Designing a minibinder against a DUF1508 domain-containing protein

The starting design was an 83-residue minibinder that rested its first two helices and neighbouring loops against a DUF1508 domain-containing protein from Gammaproteobacteria. All structures and outcomes described here were computed predictions, not laboratory measurements.

Target sequence: MASKYKLFKGTDGQYYFSLTAENGERILQSEGYLQKAGAQNGIQSCRAHSPVDWNYKQHQSLSGFWFTLTAVNGQVIGRSEMYVSAAGRDNGIAAVKRCGPFAPVEDLTPASAY

Starting binder sequence: QPLPPLSPDEFVRRMRALAEEMDRSEVDPADPELAAGLAYAILQYMPDRREALRLLEEERARGSPRQREFYDALIRSLRRLLA

Predicted starting complex, target first:
């Protein structure tokens, strides 16, 4: 499998993107956007910010380990899945750094009506 | 941390796909944050920096107006990092 961004419309009517690694694992998930262009801008922000270590914030709680990728203005670009270990979280960050800059976009949004 | 290098062919393929996205969306192709982030990533994936620049210049030459804006910003950022 190749890495890719998946651009899609959720059942709530909002637009989202996710980033999947080469093994098909979802390594980053965006918040919802009211407009498709917002999600497209989010993908470009992910490309811009994913190469740089200090854009990742590492989190943990009793429920597990996760990370967020943030833009320089503090906005959260996306969140990881919950990992059972810090090592899993660290591997997830490495995967976003590897895949984020150049992964192609698979547009899964519905085609516009005529 | 070092990342696996991209072959020149893989690099060109990925850059073409990304440039083509500029024609399909309303995002700013010359966004300076995007250009800076991608330039930094190129330094990690492409050991031969002169070849990376040459490949980008060739892709730019064949690009649409929006694609050229994207490549111009990227090339400018990459040159700045190499200076």
């Amino acid at each position: 499998m190749a890495s890719k961004y998946k651009l899609f419309k959720g059942t709530d009517g909002q637009y989202y993107f996710s980033l999947t690694a080469e093994n098909g694992e979802r390594i980053l998930q965006s918040e919802g956007y009211l407009q498709k262009a917002g999600a497209q801008n989010g993908i470009q922000s992910c490309r811009a910010h994913s190469p740089v270590d200090w854009n990742y914030k590492q989190h943990q709680s009793l429920s597990g380990f996760w990370f967020t990728l943030t833009a320089v203005n503090g906005q959260v670009i996306g969140r990881s899945e919950m990992y059972v270990s810090a090592a899993g979280r660290d591997n997830g960050i490495a995967a976003v750094k590897r895949c984020g800059p150049f992964a192609p976009v698979e547009d899964l949004t519905p085609a516009s009506a005529y | 941390q070092p990342l696996p290098p991209l072959s020149p062919d893989e690099f060109v393929r990925r850059m073409r796909a990304l440039a083509e996205e500029m024609d399909r969306s309303e995002v700013d192709p010359a966004d300076p944050e995007l250009a800076a982030g991608l330039a930094y990533a190129i330094l990690q994936y492409m050991p031969d920096r002169r070849e990376a620049l040459r490949l980008l210049e060739e892709e730019r030459a064949r690009g649409s107006p929006r694609q050229r804006e994207f490549y111009d910003a990227l090339i400018r950022s990459l040159r700045r990092l190499l200076a």

At one end of the interface, the binder's R14 and M15 from helix 1 and L38, A41 and Y45 from helix 2 gathered around the aromatic ring of target F102. Binder Y45 also hydrogen-bonded to the backbone of target R98, a residue that binder L3 touched as well. Binder L38, Y40 and A41 covered a nonpolar patch made by the target's P51, V52 and P101.

Further along, binder L18 and L34 lay against target R47. Binder E21 formed a salt bridge with that arginine and a hydrogen bond to the backbone of target V105. In the loop between the helices, binder V27 met the target's Q40, N41 and Q44.

Variant 1. L18→K/L34→Y ranked far lower than the starting design and was dropped. Both leucines had rested on target R47, and without them the binder could not be placed reliably. Lysine may have been repelled by the arginine, or tyrosine may have been too bulky, but their effects could not be separated.

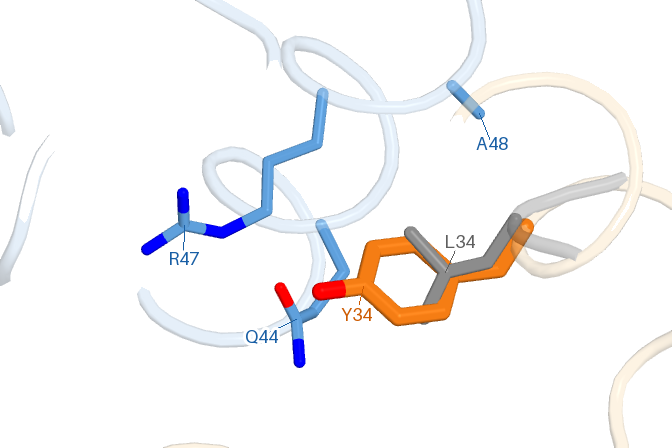
L34→Y near target Q44, R47 and A48, with the variant laid onto the earlier pose, the old side chain gray, the new one orange and target residues blue. Throughout, dashed lines are the polar contacts of just the one model drawn; the description keeps to bonds found in a majority of the models.

Variant 2. L18→I made the modelled interaction much stronger and gave a new best design so far. The isoleucine, in helix 1, stayed against target R47 and also reached target F102. Elsewhere, binder L6 joined the packing around F102, and binder E21 gained a hydrogen bond to target Q44. Isoleucine is the same size as leucine but branches closer to the backbone, so the gain probably came from shape.

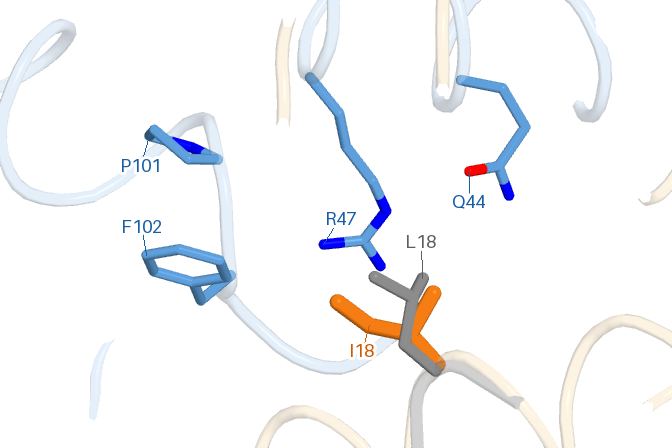
L18→I among target Q44, R47, P101 and F102.

Variant 3. I18→L/L38→Q was predicted to destabilize the complex greatly, and I18 stayed. No dependable binding arrangement emerged. Because the first mutation restored the original leucine, this was simply the starting design with glutamine at position 38 in helix 2. L38 had covered target P101 and F102, and a polar amide was probably a poor partner for those nonpolar rings.

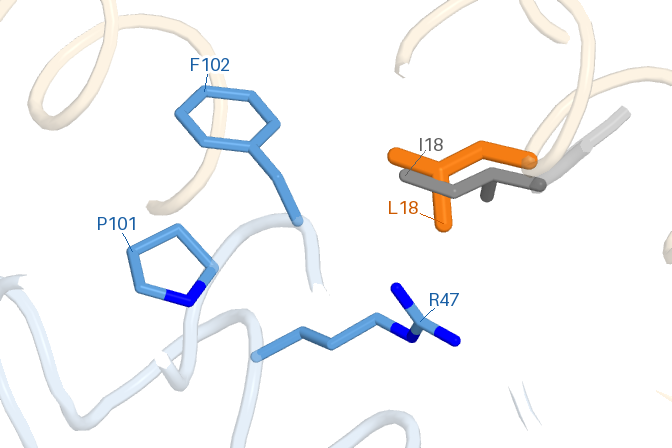
I18→L beside target R47, P101 and F102.

Variant 4. With M22→L, the design ranked lower, so methionine remained. This helix 1 residue had only grazed target Q44, whereas leucine packed against it. At the other end of the interface, however, binder Y45 stopped packing on target R98. That loss may have outweighed the local gain.

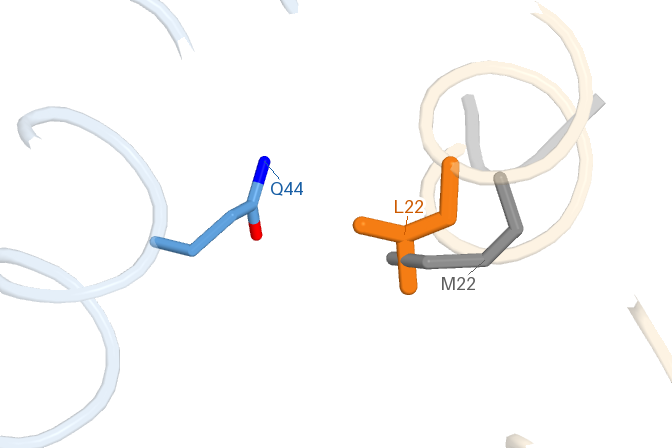
M22→L next to target Q44.

Variant 5. I42→D left the modelled interaction far weaker and was not kept. The helix 2 isoleucine had lain against target F102, and the aspartate variant found no convincing position on the target. Burying a carboxylate beside an aromatic ring strips away its water without supplying a polar partner, which is a likely explanation.

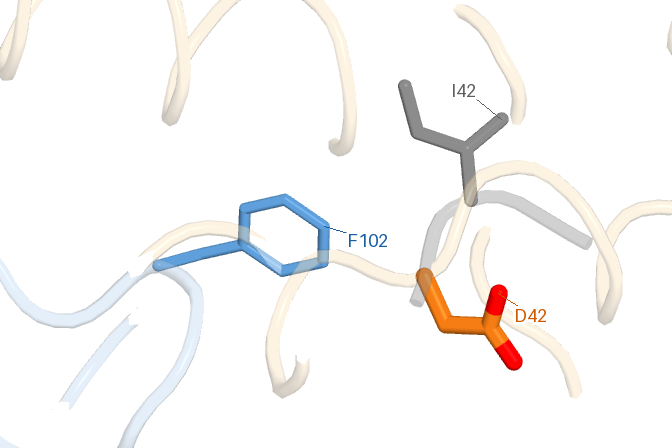
I42→D near target F102, with the variant superimposed on the earlier pose.

Variant 6. L34→I ranked far below the best design so far. In helix 2, leucine had touched target Q44 and R47; isoleucine kept Q44 but traded R47 for A48. Binder M22 and E33 gained contacts with target Q44 and H49, respectively, yet binder L38 came away from target P101 and F102, and binder V27 from target Q40. The same swap that had helped at position 18 seemed here to disturb the neighbouring hydrophobic packing.

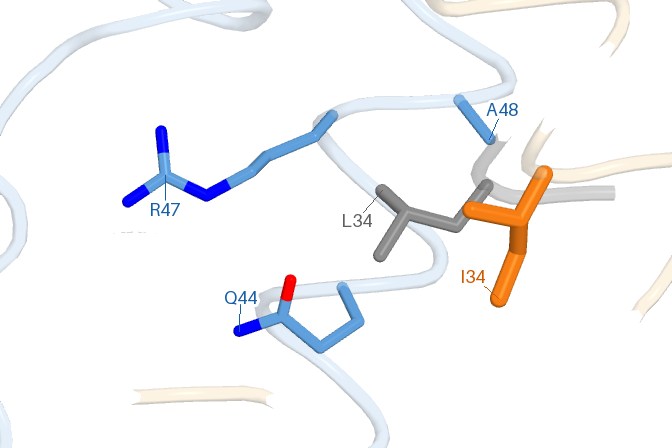
L34→I alongside target Q44, R47 and A48.

Variant 7. R24→S left the ranking essentially unchanged and was not carried forward. Both side chains merely brushed target Q40 from helix 1. That a long, charged residue could give way to a small, neutral one suggested that this position contributed little.

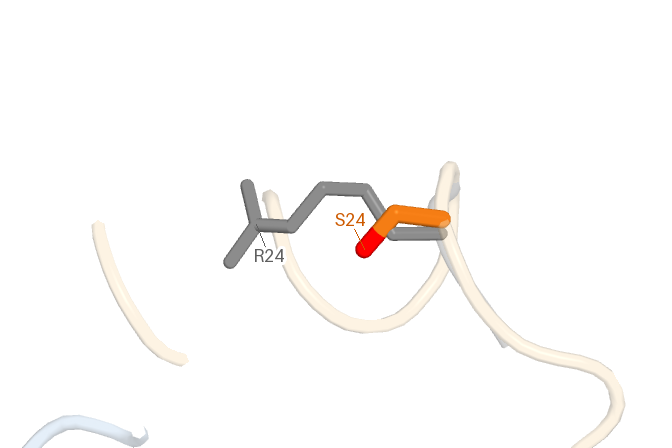
R24→S, with no target residue near enough to be drawn.

Variant 8. E21→R was predicted to destabilize the complex severely, so glutamate stayed. From helix 1, E21 had made a salt bridge with target R47 and hydrogen bonds to target Q44 and the V105 backbone. With arginine, the binder had no reliable placement. The reversal would put a longer, positive side chain beside R47, probably turning attraction into repulsion.

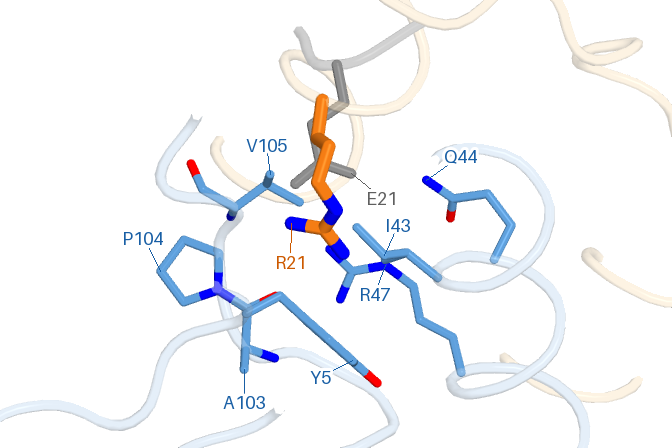
E21→R laid onto the earlier pose, near target residues including Q44, R47 and V105.

Variant 9. Y45→F ranked higher and joined I18 in the best design so far. This helix 2 ring still lay against target R98 and F102, but without its hydroxyl it could no longer hydrogen-bond to the R98 backbone. Binder E21 also lost its hydrogen bond to target V105. These contacts did not explain the gain, although a partly buried hydroxyl can cost more in lost hydration than its bond repays.

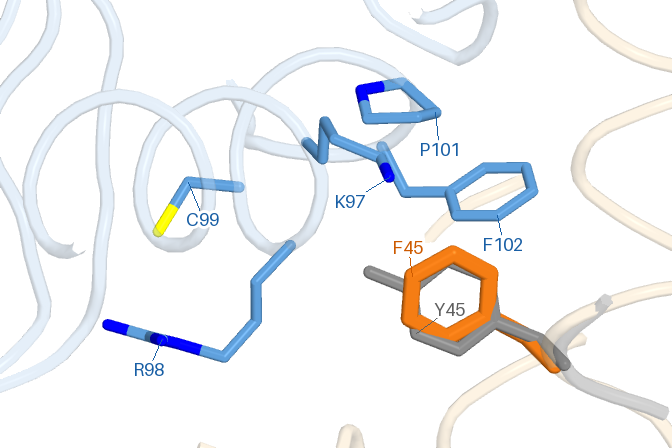
Y45→F beside target K97, R98, C99, P101 and F102.

Variant 10. Q1→S made no appreciable difference to the modelled interaction, and glutamine was retained. Neither residue made lasting contact with the target from the binder's N-terminus. The hydrogen bond between binder E21 and the target V105 backbone returned, which hinted that this bond alone mattered little.

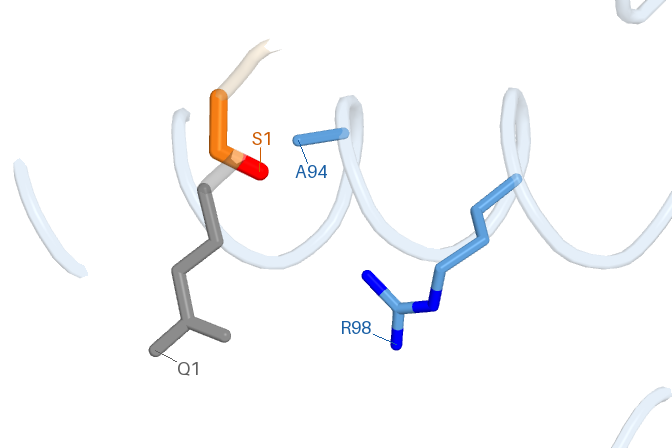
Q1→S shown with target A94 and R98.

Variant 11. M22→L/F45→R was predicted to stabilize the complex, and both mutations were carried forward. Binder L22 turned a glancing contact with target Q44 into real packing. Binder R45 stayed against target F102 and hydrogen-bonded to the backbone of target R98, though it no longer packed on that residue. Arginine may suit this site because it combines a nonpolar stem with a tip that donates hydrogen bonds. Since M22→L alone had ranked lower in variant 4, R45 was a plausible source of the gain, but neither mutation was isolated in this background.

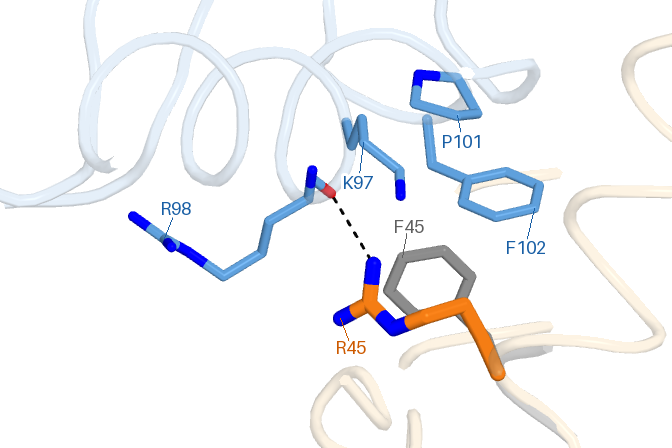
F45→R among target K97, R98, P101 and F102.

Variant 12. After R45→K, the modelled interaction became much weaker, and arginine stayed. Lysine preserved the charge and the contact with target F102 but lost the hydrogen bond to the target R98 backbone. A bond from binder R14 to the F102 backbone also disappeared. Phenylalanine had managed without the R98 bond, so lysine may have suffered from offering neither that bond nor a broad, flat group for packing.

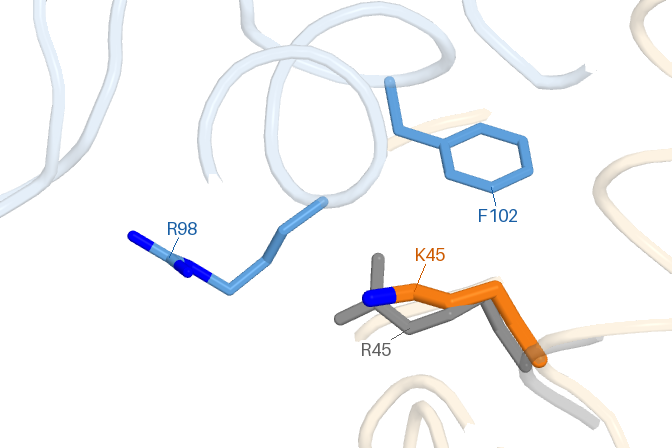
R45→K next to target R98 and F102.

Variant 13. S25→T ranked about level with the best design so far and was not adopted. In the loop after helix 1, serine had scarcely reached target Q40, while threonine, with its extra methyl group, packed against it. A small added contact with a polar residue at the rim was apparently worth little.

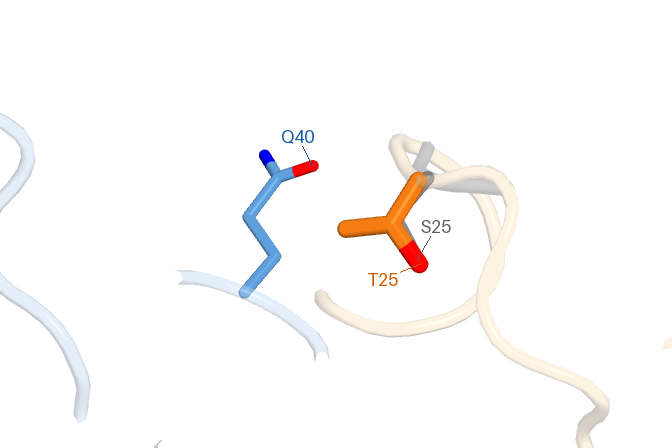
S25→T beside target Q40.

Variant 14. L38→F/Q44→R, both in the binder's helix 2, ranked far lower and was discarded. Phenylalanine lay against target R47 instead of covering P101 and F102. The binder's Q44 had hydrogen-bonded to the backbone of target P51, whereas its replacement put a positive charge near target K97. Binder E26 and E33 picked up contacts, but binder P4, E21 and V27 lost their packing on target R98, V105 and Q40, respectively. Both poor fit and charge repulsion could have contributed.

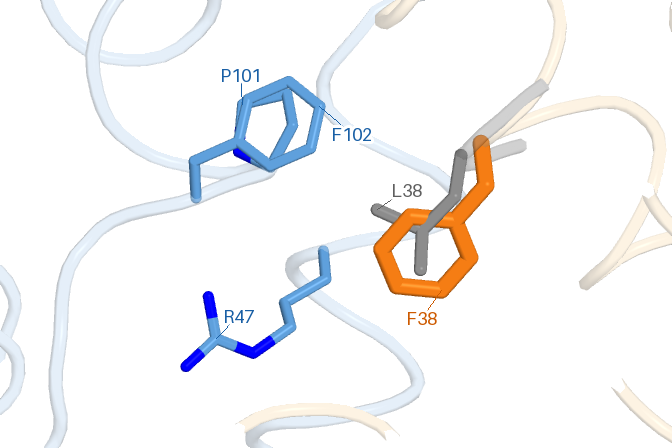
L38→F near target R47, P101 and F102.

Variant 15. E33→I had no clear effect on the predicted stability of the complex, so glutamate remained. Either side chain only skimmed target A48, H49 and V72 from helix 2. Extra hydrophobicity probably brought no benefit because the isoleucine never settled against the target.

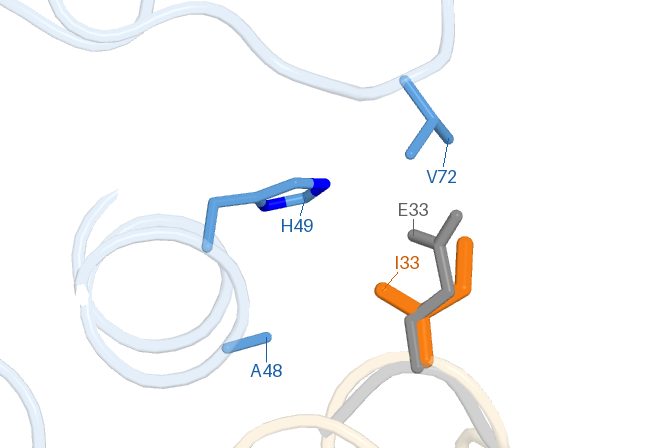
E33→I shown with target A48, H49 and V72.

Variant 16. L38→F on its own weakened the modelled interaction and was not kept. Again the side chain left target P101 and F102 for R47. Binder E26 and E33 gained contacts with target N41 and V72, but binder P4, M15 and E21 stopped packing on target R98, F102 and V105, respectively. The ring seemed too large for the space leucine had filled. The setback was milder than in variant 14, suggesting that Q44→R had done further harm there.

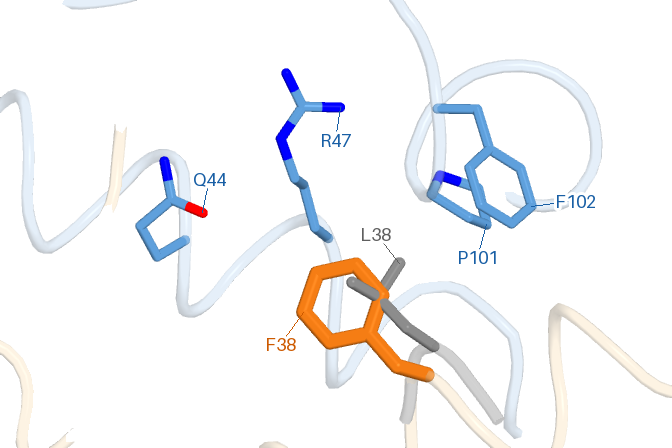
L38→F among target Q44, R47, P101 and F102.

Variant 17. For I18→S/R45→Y, the prediction was a greatly destabilized complex, and neither mutation was retained. Binder I18 had spanned target R47 and F102, and binder R45 had engaged target R98 and F102; the variant had no well-defined binding position. Tyrosine at 45 had allowed one in earlier designs, so suspicion fell mainly on the small, polar serine, although it was not tested alone.

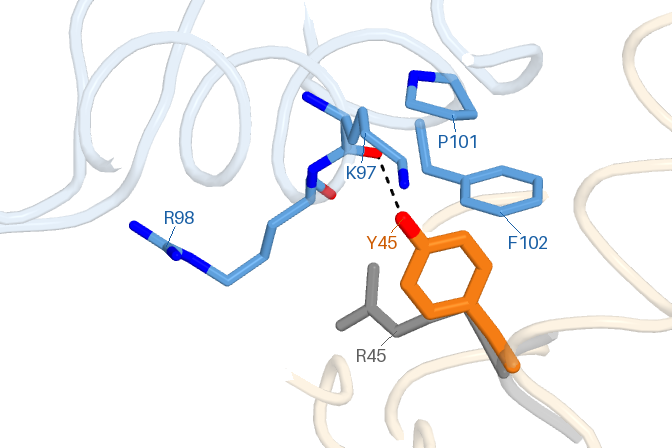
R45→Y beside target K97, R98, P101 and F102.

Variant 18. E21→K/Y40→F fell far down the ranking, leaving the best design so far unchanged. The binder could not be located on the target with any certainty. Binder Y40 had rested on target P51 and V52, which phenylalanine could in principle also do. Lysine in place of E21 would face target R47 with a like charge, making it the likelier cause in light of variant 8, though the pairing left this unproven.

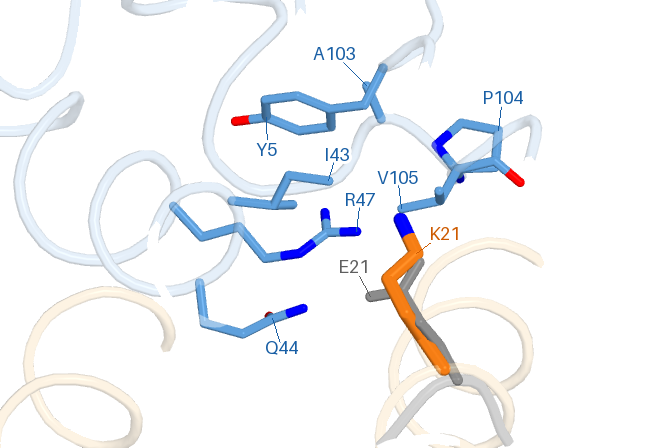
E21→K superimposed on the earlier pose, near target residues including Q44, R47 and V105.

Variant 19. E21→Q weakened the modelled interaction sharply and was rejected. Glutamine is nearly the same shape as glutamate but uncharged, and it kept none of the contacts with target Q44, R47 or V105. The binder shifted, its P4 and L22 lost their packing on target R98 and Q44, and its R14 lost the bond to the target F102 backbone. Together with the charge reversals, this suggested that the salt bridge helped hold the whole binder in place.

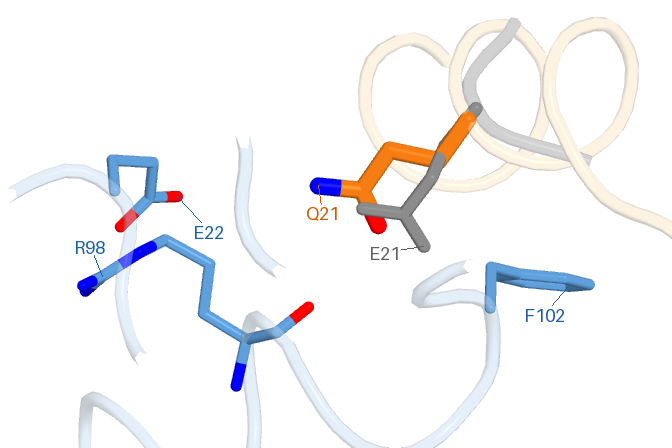
E21→Q with the old binder laid onto the new pose, showing target E22, R98 and F102.

The best design overall was variant 11, which carried L18→I/M22→L/Y45→R relative to the start. It ranked far higher than the starting design, and its interface was predicted with confidence.

Final binder sequence: QPLPPLSPDEFVRRMRAIAEELDRSEVDPADPELAAGLAYAILQRMPDRREALRLLEEERARGSPRQREFYDALIRSLRRLLA

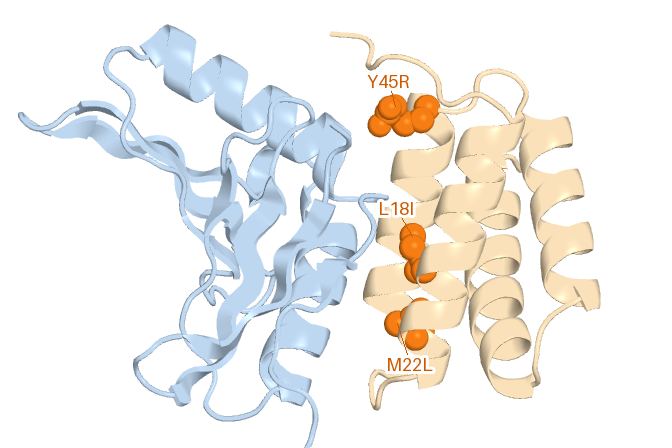
The whole final complex, with the target pale blue, the binder pale orange and side chains that differ from the start as orange spheres.

Against this target, the predictions favored a close hydrophobic fit around target F102, P101 and the stem of R47. On the binder, that meant isoleucine at 18 and 42 and leucine at 34 and 38. They also favored glutamate at 21 to pair with target R47. At 45, phenylalanine was preferred to tyrosine, and the best result came with arginine, which touched target F102 and bonded to the R98 backbone. Leucine at 22 was favored only in company with that arginine.

The predictions argued against neutralizing or reversing the charge at binder position 21, putting polar residues into the hydrophobic cluster, enlarging residue 38 and, less certainly, placing a positive charge near target K97. Even the conservative-looking L34→I and R45→K carried large predicted costs. Mutations at the peripheral binder positions 1, 24, 25 and 33 made little difference, so the predictions chiefly rewarded matching shape and charge around target F102 and R47.